# Redesigning a minibinder for a Dyadobacter DUF1573 protein

The starting design is an 89-residue minibinder with three helices, and it has no dependable modelled position on its target, a DUF1573 domain-containing protein from Dyadobacter.

Target sequence: MKTNRIIFVITTLIIALGSCKQNDITKDSPMITVISPERNQDLKDITAFNVEAIIEPKNASVIRYYIRILDSEKRPVFEKKVDCNCIGEKRVNVKQAIEYDVNQSTDLLLRLSATLDDRTIIEEEVPFKMIDTHI

Starting binder: DLMEFVILSLMILFVDKKERKKILKKIRKIQKKMIKEVKKNIKELEKMRKRLGAARFSTQNEKNLMRARMMLILLGIHTYQTIQMLKEQ

Folding the sequences together gives this model.
């Protein structure tokens, strides 16, 4: 009886803590949608491609975004920080040309983050692969 | 409603049988509202996932969907506990 009531209260506290995080998943939450490369996309025998994404800050403004492409050892093969005067823009379009040539098939990770004027940082990660079919 | 949910749940430890039944019924009402809201959030996230496809559905939204599904499970457990305590009255 008493043990069951204590477990009940513990469950309540876990629910209460989780409910604070639920507010972060409302329709008003800022987000990043990566259009290209697609998750787990194979880019065959190419040396250039575009990173395309849309940042939707919702109730804030983007002040900067940071594009990184990391290899399997987490080393940046590309990185660029862009300061953005995007006050009031509901959609920030990101298009960044990447030139990177691989001599063997390489697993890559796109990490795109945005800093908003309310001090929020949002981030999206997209794994993809560059494939070399030559020799 | 979250504050009331916590306060009522804590009161279960200190009140007599008559008041406990009354409090448990209030908790059930709040549980139903919370479950409805969580189910709504899951539906919206699932609709977005279907529209964008798994390849373009963000990592943050995958985490949000998982957290919402876990919350629904926890609310189900809490509901079971509430019903069991009502039966003991």
């Amino acid at each position: 009886m008493k043990t069951n009531r204590i477990i009940f209260v513990i469950t309540t506290l876990i629910i209460a803590l989780g409910s604070c995080k639920q507010n972060d998943i409302t329709k008003d939450s800022p987000m990043i949608t990566v259009i290209s490369p697609e998750r787990n996309q194979d880019l065959k025998d190419i040396t250039a491609f575009n990173v395309e994404a849309i940042i939707e800050p919702k109730n804030a403004s983007v002040i900067r975004y940071y594009i990184r492409i990391l290899d399997s050892e987490k080393r940046p093969v590309f990185e660029k920080k862009v300061d953005c005067n995007c006050i009031g823009e509901k959609r920030v379009n990101v298009k960044q040309a990447i030139e990177y040539d691989v001599n063997q098939s390489t697993d890559l990770l796109l990490r795109l983050s945005a800093t908003l004027d309310d001090r929020t940082i949002i981030e999206e990660e997209v794994p993809f692969k560059m494939i070399d079919t030559h020799i | 409603d979250l504050m009331e949910f916590v306060i009522l749940s804590l009161m279960i430890l200190f009140v007599d049988k008559k008041e406990r039944k009354k409090i448990l019924k209030k908790i059930r009402k709040i549980q139903k509202k919370m479950i409805k809201e969580v189910k709504k959030n899951i539906k919206e996230l699932e609709k977005m996932r279907k529209r964008l496809g798994a390849a373009r559905f963000s990592t943050q939204n995958e985490k949000n969907l998982m957290r919402a599904r876990m919350m629904l499970i926890l609310l189900g457990i809490h509901t079971y506990q509430t019903i069991q305590m009502l039966k003991e009255q």

All structures and effects described here come from computation, not from experiment. Each candidate makes one or two replacements in the binder and is compared with the running best.

## 1. I12F

Binder I12, in the first helix, has no reliable contacts to begin with. Does predicted binding rise after I12F?

No, it stays flat. The new ring lies against target R5 and F8, but this added hydrophobic surface seems insufficient to help. The starting design remains the running best.

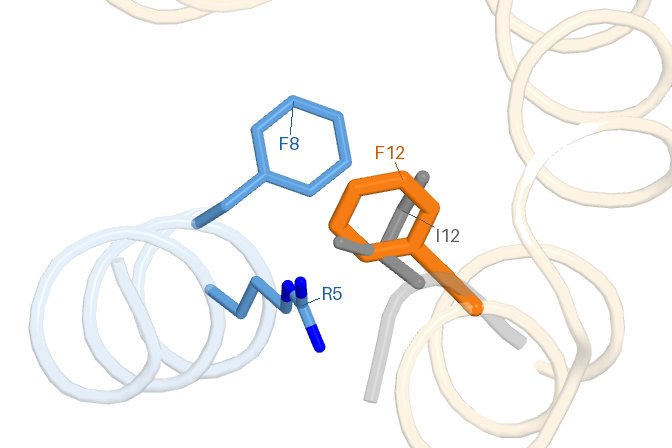
I12F beside target R5 and F8, with the old side chain gray, the new one orange and target residues blue. Throughout, dashed lines are the polar contacts of just the one model drawn; the description keeps to bonds found in a majority of the models.

## 2. A55G

Binder A55 sits in the loop between the second and third helices, also without defined partners. Does A55G do anything to predicted binding?

Yes, it strengthens it greatly. G55 forms a backbone-to-backbone hydrogen bond with target R39. Glycine can adopt backbone angles that alanine disfavors, which may let the loop fit here. This candidate becomes the running best.

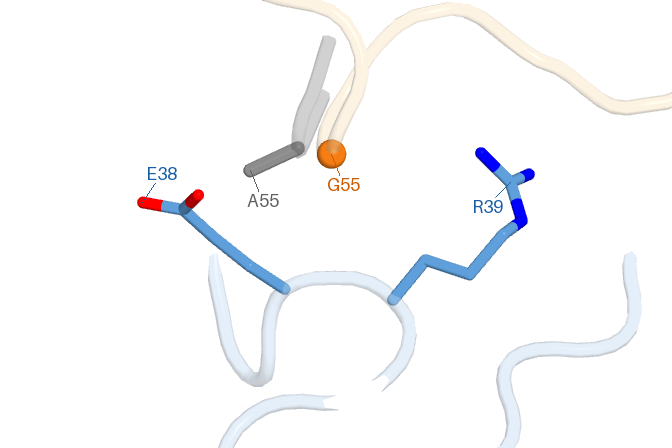
A55G with target E38 and R39.

## 3. H78W

Binder H78, in the third helix, packs against F8, T11, T12 and I15 of the target's N-terminal helix and hydrogen-bonds to T12. Would H78W tighten or loosen the modelled grip?

Neither, likely. Tryptophan keeps all those contacts, probably because it too offers a flat ring with a hydrogen-bond donor. H78 stays.

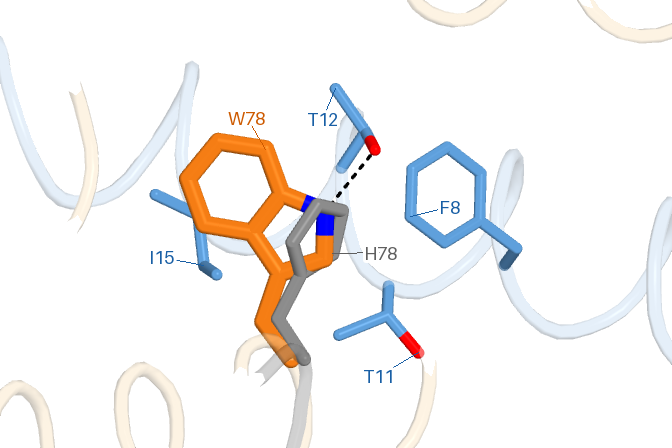
H78W with target F8, T11, T12 and I15.

## 4. F5Y

Binder F5, in the first helix, rests on target T12 and I15. Does computed binding rise after F5Y?

No, it holds about level. Tyrosine covers the same residues, and its hydroxyl apparently adds nothing useful. The running best is unchanged.

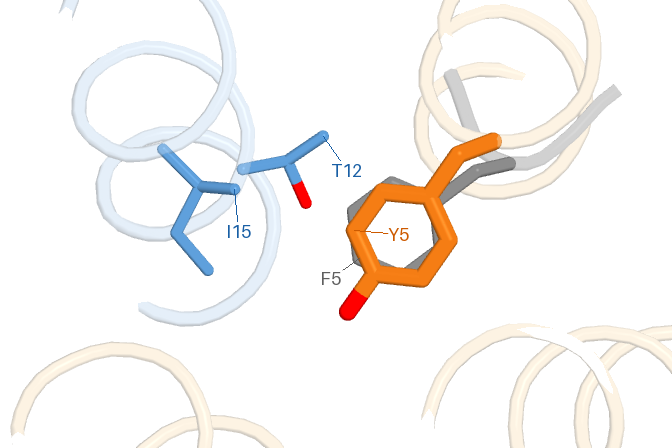
F5Y with target T12 and I15.

## 5. K40Q and M71L

Binder K40, in the second helix, lies near the likewise positive target K27, while M71, in the third, packs on target I15 and G18. Do K40Q and M71L together affect predicted binding at all?

Not really, the pair is neutral. Q40 has no lasting target partner, and L71 keeps methionine's contacts while reaching target Q22. Removing the like-charge pairing brings no evident net benefit, and neither replacement is kept.

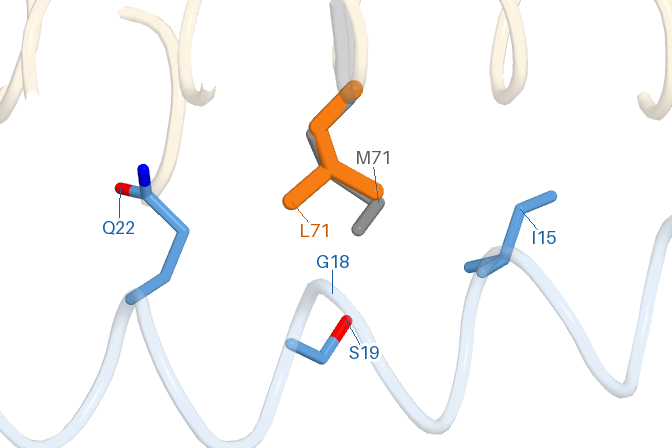
M71L with target I15, G18, S19 and Q22.

## 6. R67K and A68L

Binder R67 and A68, in the third helix, both graze target Q22. Would R67K with A68L tighten or loosen the predicted hold?

Loosen it. K67 makes no consistent contact, and L68 only brushes target Q22, I25 and T26. The third helix gains packing along the target helix, while the first loses contacts with target T12 and A16. The bulkier leucine may nudge the helices, though either replacement could be responsible. Both are dropped.

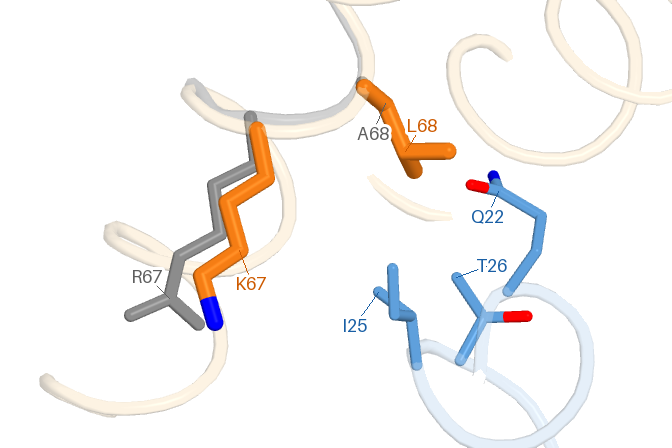
R67K and A68L with target Q22, I25 and T26.

## 7. F5M

Binder F5 still rests on target T12 and I15. Is binding expected to rise after F5M?

No, it stays flat. Methionine keeps T12 but no longer packs on I15, suggesting that a ring is not essential here. The running best retains F5.

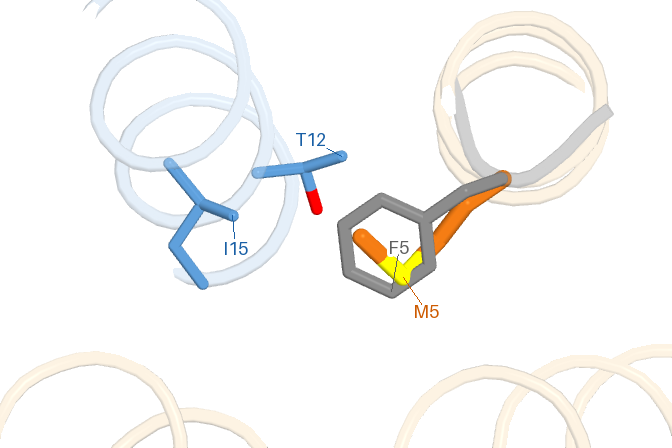
F5M with target T12 and I15.

## 8. N61E

Binder N61, early in the third helix, makes only glancing contact with M31 in a target strand. Does N61E do anything to computed binding?

Yes, it weakens it sharply. Glutamate touches M31 just as lightly, and binder L52 loses its packing on target T33. The added length or negative charge may unsettle this region, but the contacts do not explain so large a drop. N61 stays.

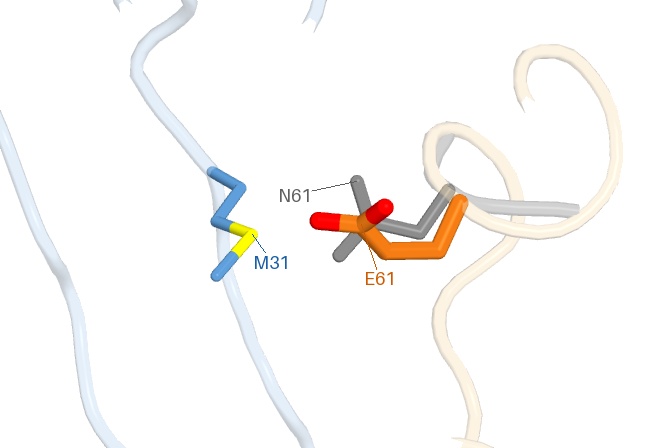
N61E with target M31.

## 9. E37M and A54M

Binder E37, in the second helix, has no regular target partner, and loop residue A54 just reaches target R39. Would E37M with A54M tighten or loosen the modelled grip?

Loosen it. M37 skims target Q22 and N23, M54 still only skims R39, and binder N41 gains a hydrogen bond to the target Q22 backbone. Methionine may suit these polar surroundings poorly, but the contacts show no clear cause. The pair is discarded.

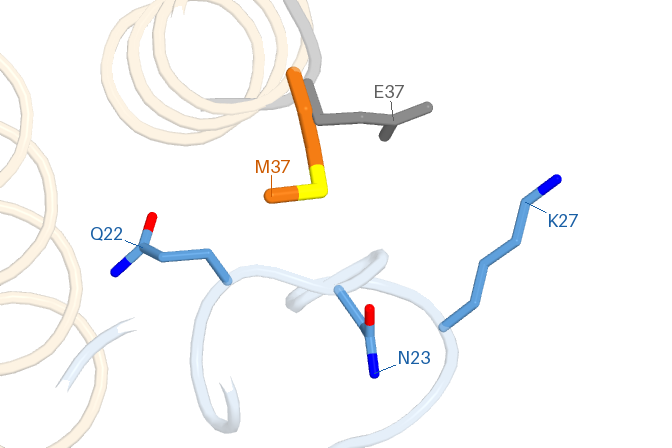
E37M with target Q22, N23 and K27.

## 10. L2M and M85I

Near the binder's two ends, L2 packs on target A16 and S19, and M85 on target F8. Does predicted binding rise after L2M and M85I?

No, it is about the same. M2 keeps leucine's partners, and I85 adds target R5 alongside F8. These hydrophobic exchanges seem to preserve the fit, and the running best stands.

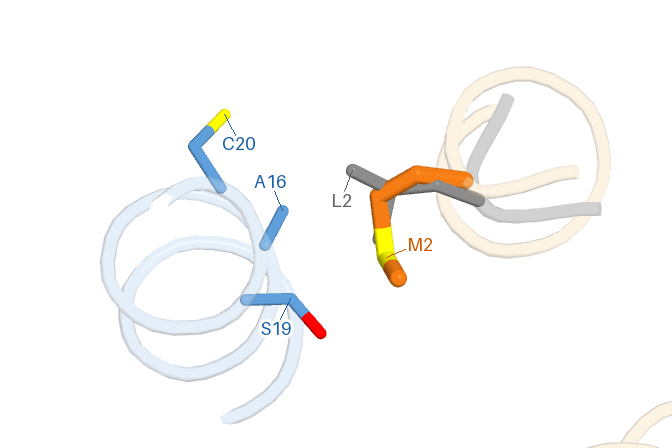
L2M with target A16, S19 and C20.

## 11. F5S and E37K

Binder F5 covers target T12 and I15, while E37 has no steady partner. Do F5S and E37K do anything to predicted binding?

Yes, together they strengthen it. S5 scarcely reaches T12, and K37 lightly touches target Q22 and N23. Binder S9 and L10 now pack on target V9, although S9 loses its hydrogen bond to T12. Lysine may suit the neighborhood of the acidic target D24, or serine may let the first helix resettle; the two cannot be separated here. Both enter the running best.

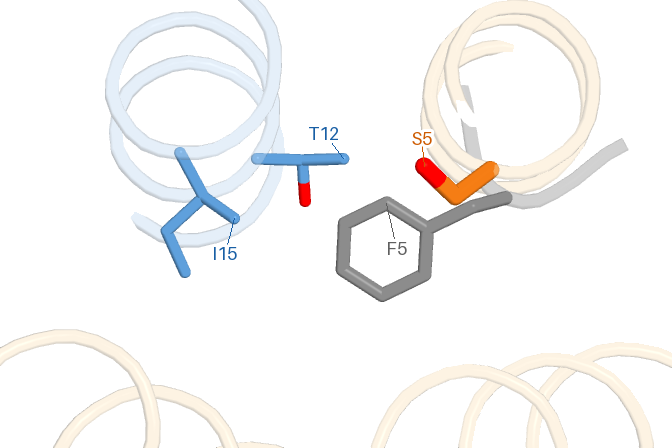
F5S with target T12 and I15.

## 12. R56K

Binder loop residue R56 packs on target I35 and E38, forms a salt bridge with E38 and hydrogen-bonds to the I35 backbone. Would R56K tighten or loosen the computed hold?

Loosen it, and by a lot. Lysine preserves the packing and salt bridge but loses the backbone hydrogen bond. Arginine's broad guanidinium group can probably serve both partners at once, so positive charge alone seems insufficient. R56 stays.

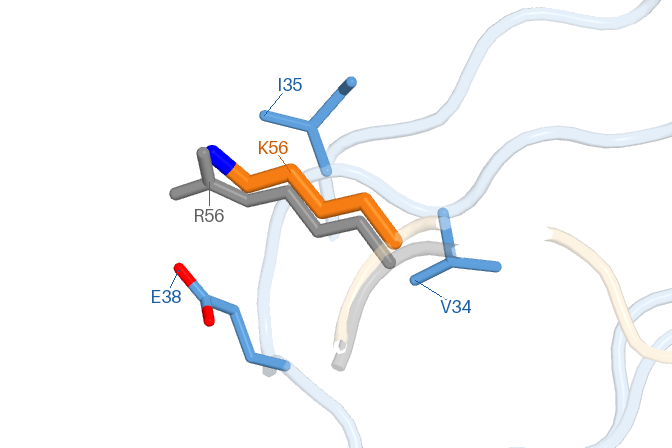
R56K with target V34, I35 and E38.

## 13. S5F and E44D

Binder S5 grazes target T12. E44, in the second helix, packs on and hydrogen-bonds to target T26 while lying near the similarly negative target D24. Does modelled binding rise after S5F and E44D?

Yes, it rises. F5 again covers T12 and I15, and the hydrogen bond from binder S9 to T12 returns. D44 packs on T26 without the hydrogen bond in this model and remains near D24. Restored packing, the shorter acid or both could account for the gain. This becomes the running best, with K37 retained.

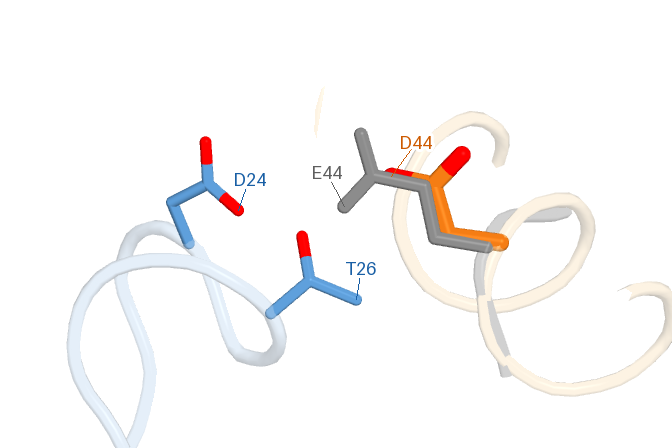
E44D with target D24 and T26.

## 14. M85V

Binder M85, late in the third helix, packs on target F8. Does M85V change predicted binding at all?

Yes, it strengthens it. Valine contacts target N4, R5 and F8, while binder H78 gains a hydrogen bond to the F8 backbone and Q81 packs on target I7. A compact side chain may let the helices sit closer. Isoleucine, only slightly larger, gave no gain alongside L2M, so the preference may be narrow or depend on context. V85 joins the running best.

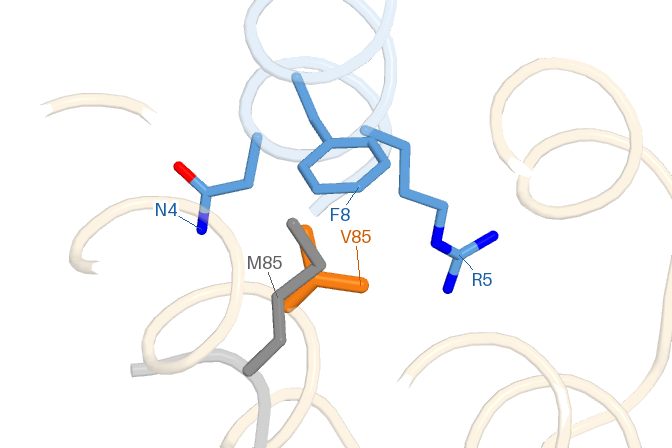
M85V with target N4, R5 and F8.

## 15. R20E and R56V

Binder R20, in the second helix, packs on target R5 despite their shared charge. R56 holds target I35 and E38. Would R20E with R56V tighten or loosen the predicted grip?

Loosen it severely. E20 gains a salt bridge with R5, but V56 keeps only packing, losing both its salt bridge and its hydrogen bond. Binder K40 and N41 also lose polar contacts around target N23 to I25. Given the R56K result, losing arginine 56 is the likelier cause, and R20E alone remains untested. Neither is kept.

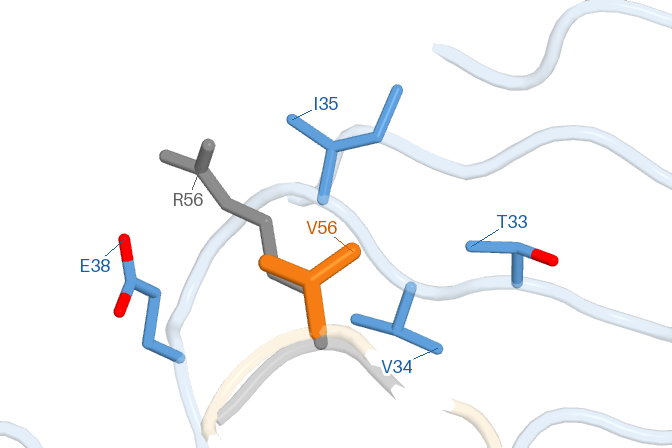
R56V with target T33, V34, I35 and E38.

## 16. N41V and V85H

Binder N41, in the second helix, hydrogen-bonds to the backbone of target Q22, N23 and I25 and packs on I25. V85 packs on target N4, R5 and F8. Does computed binding rise after N41V and V85H?

No, it falls steeply, and the binder shifts on the target. V41, whose side chain cannot hydrogen-bond, merely brushes I25. H85 packs on target T3 instead, and binder F5 moves from T12 and I15 to target I14. Either the missing amide or the larger ring could cause the slip. The running best is unchanged.

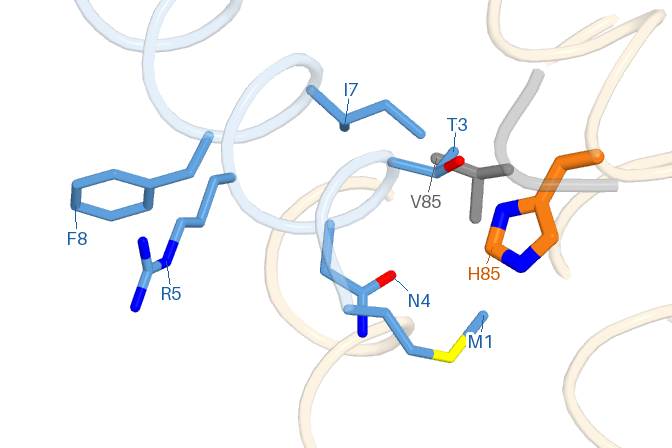
V85H with target M1, T3, N4, R5, I7 and F8.

## What the target asks of a binder

The best design overall is candidate 14, carrying E37K, E44D, A55G and M85V, with F5 restored. Its interface is confidently modelled, and it is predicted to bind far better than the start.

Final binder: DLMEFVILSLMILFVDKKERKKILKKIRKIQKKMIKKVKKNIKDLEKMRKRLGAGRFSTQNEKNLMRARMMLILLGIHTYQTIQVLKEQ

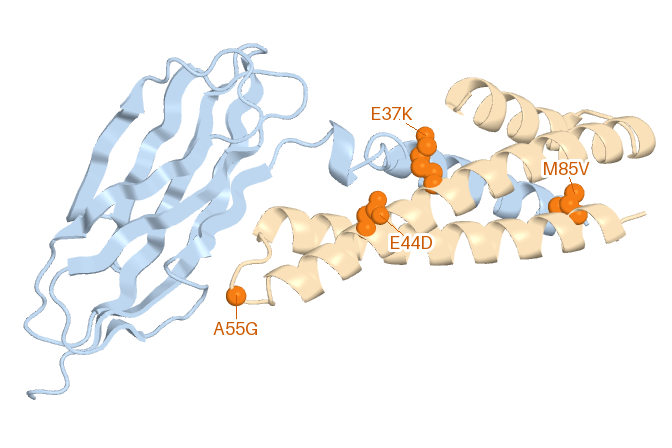
The final complex, with the target pale blue, the binder pale orange and side chains that differ from the start as orange spheres.

Along the target's N-terminal helix, the predictions favor a largely hydrophobic face. Binder F5, I12, L13, L24, I27, M71, L74 and L75 supply it, with H78 and Q81 hydrogen-bonding to target T12 and T11. Position 5 tolerates several side chains, and larger rings at 12 or 78 bring no gain. Compact valine does best of those tried at 85.

Around target Q22 to T26, the favored design uses polar side chains: an N41 amide for the exposed backbone, K40 for target D24, and K37 and D44 nearby, though none was tested alone. At target I35 to R39, the predictions favor glycine at binder 55 for a backbone hydrogen bond and arginine at 56 to engage both I35 and E38.

They argue against replacing R56, even with lysine, and against glutamate at 61. With less certainty, since these changes came in pairs, they also disfavor extra bulk at 54 or 68, histidine at 85 and loss of the amide at 41.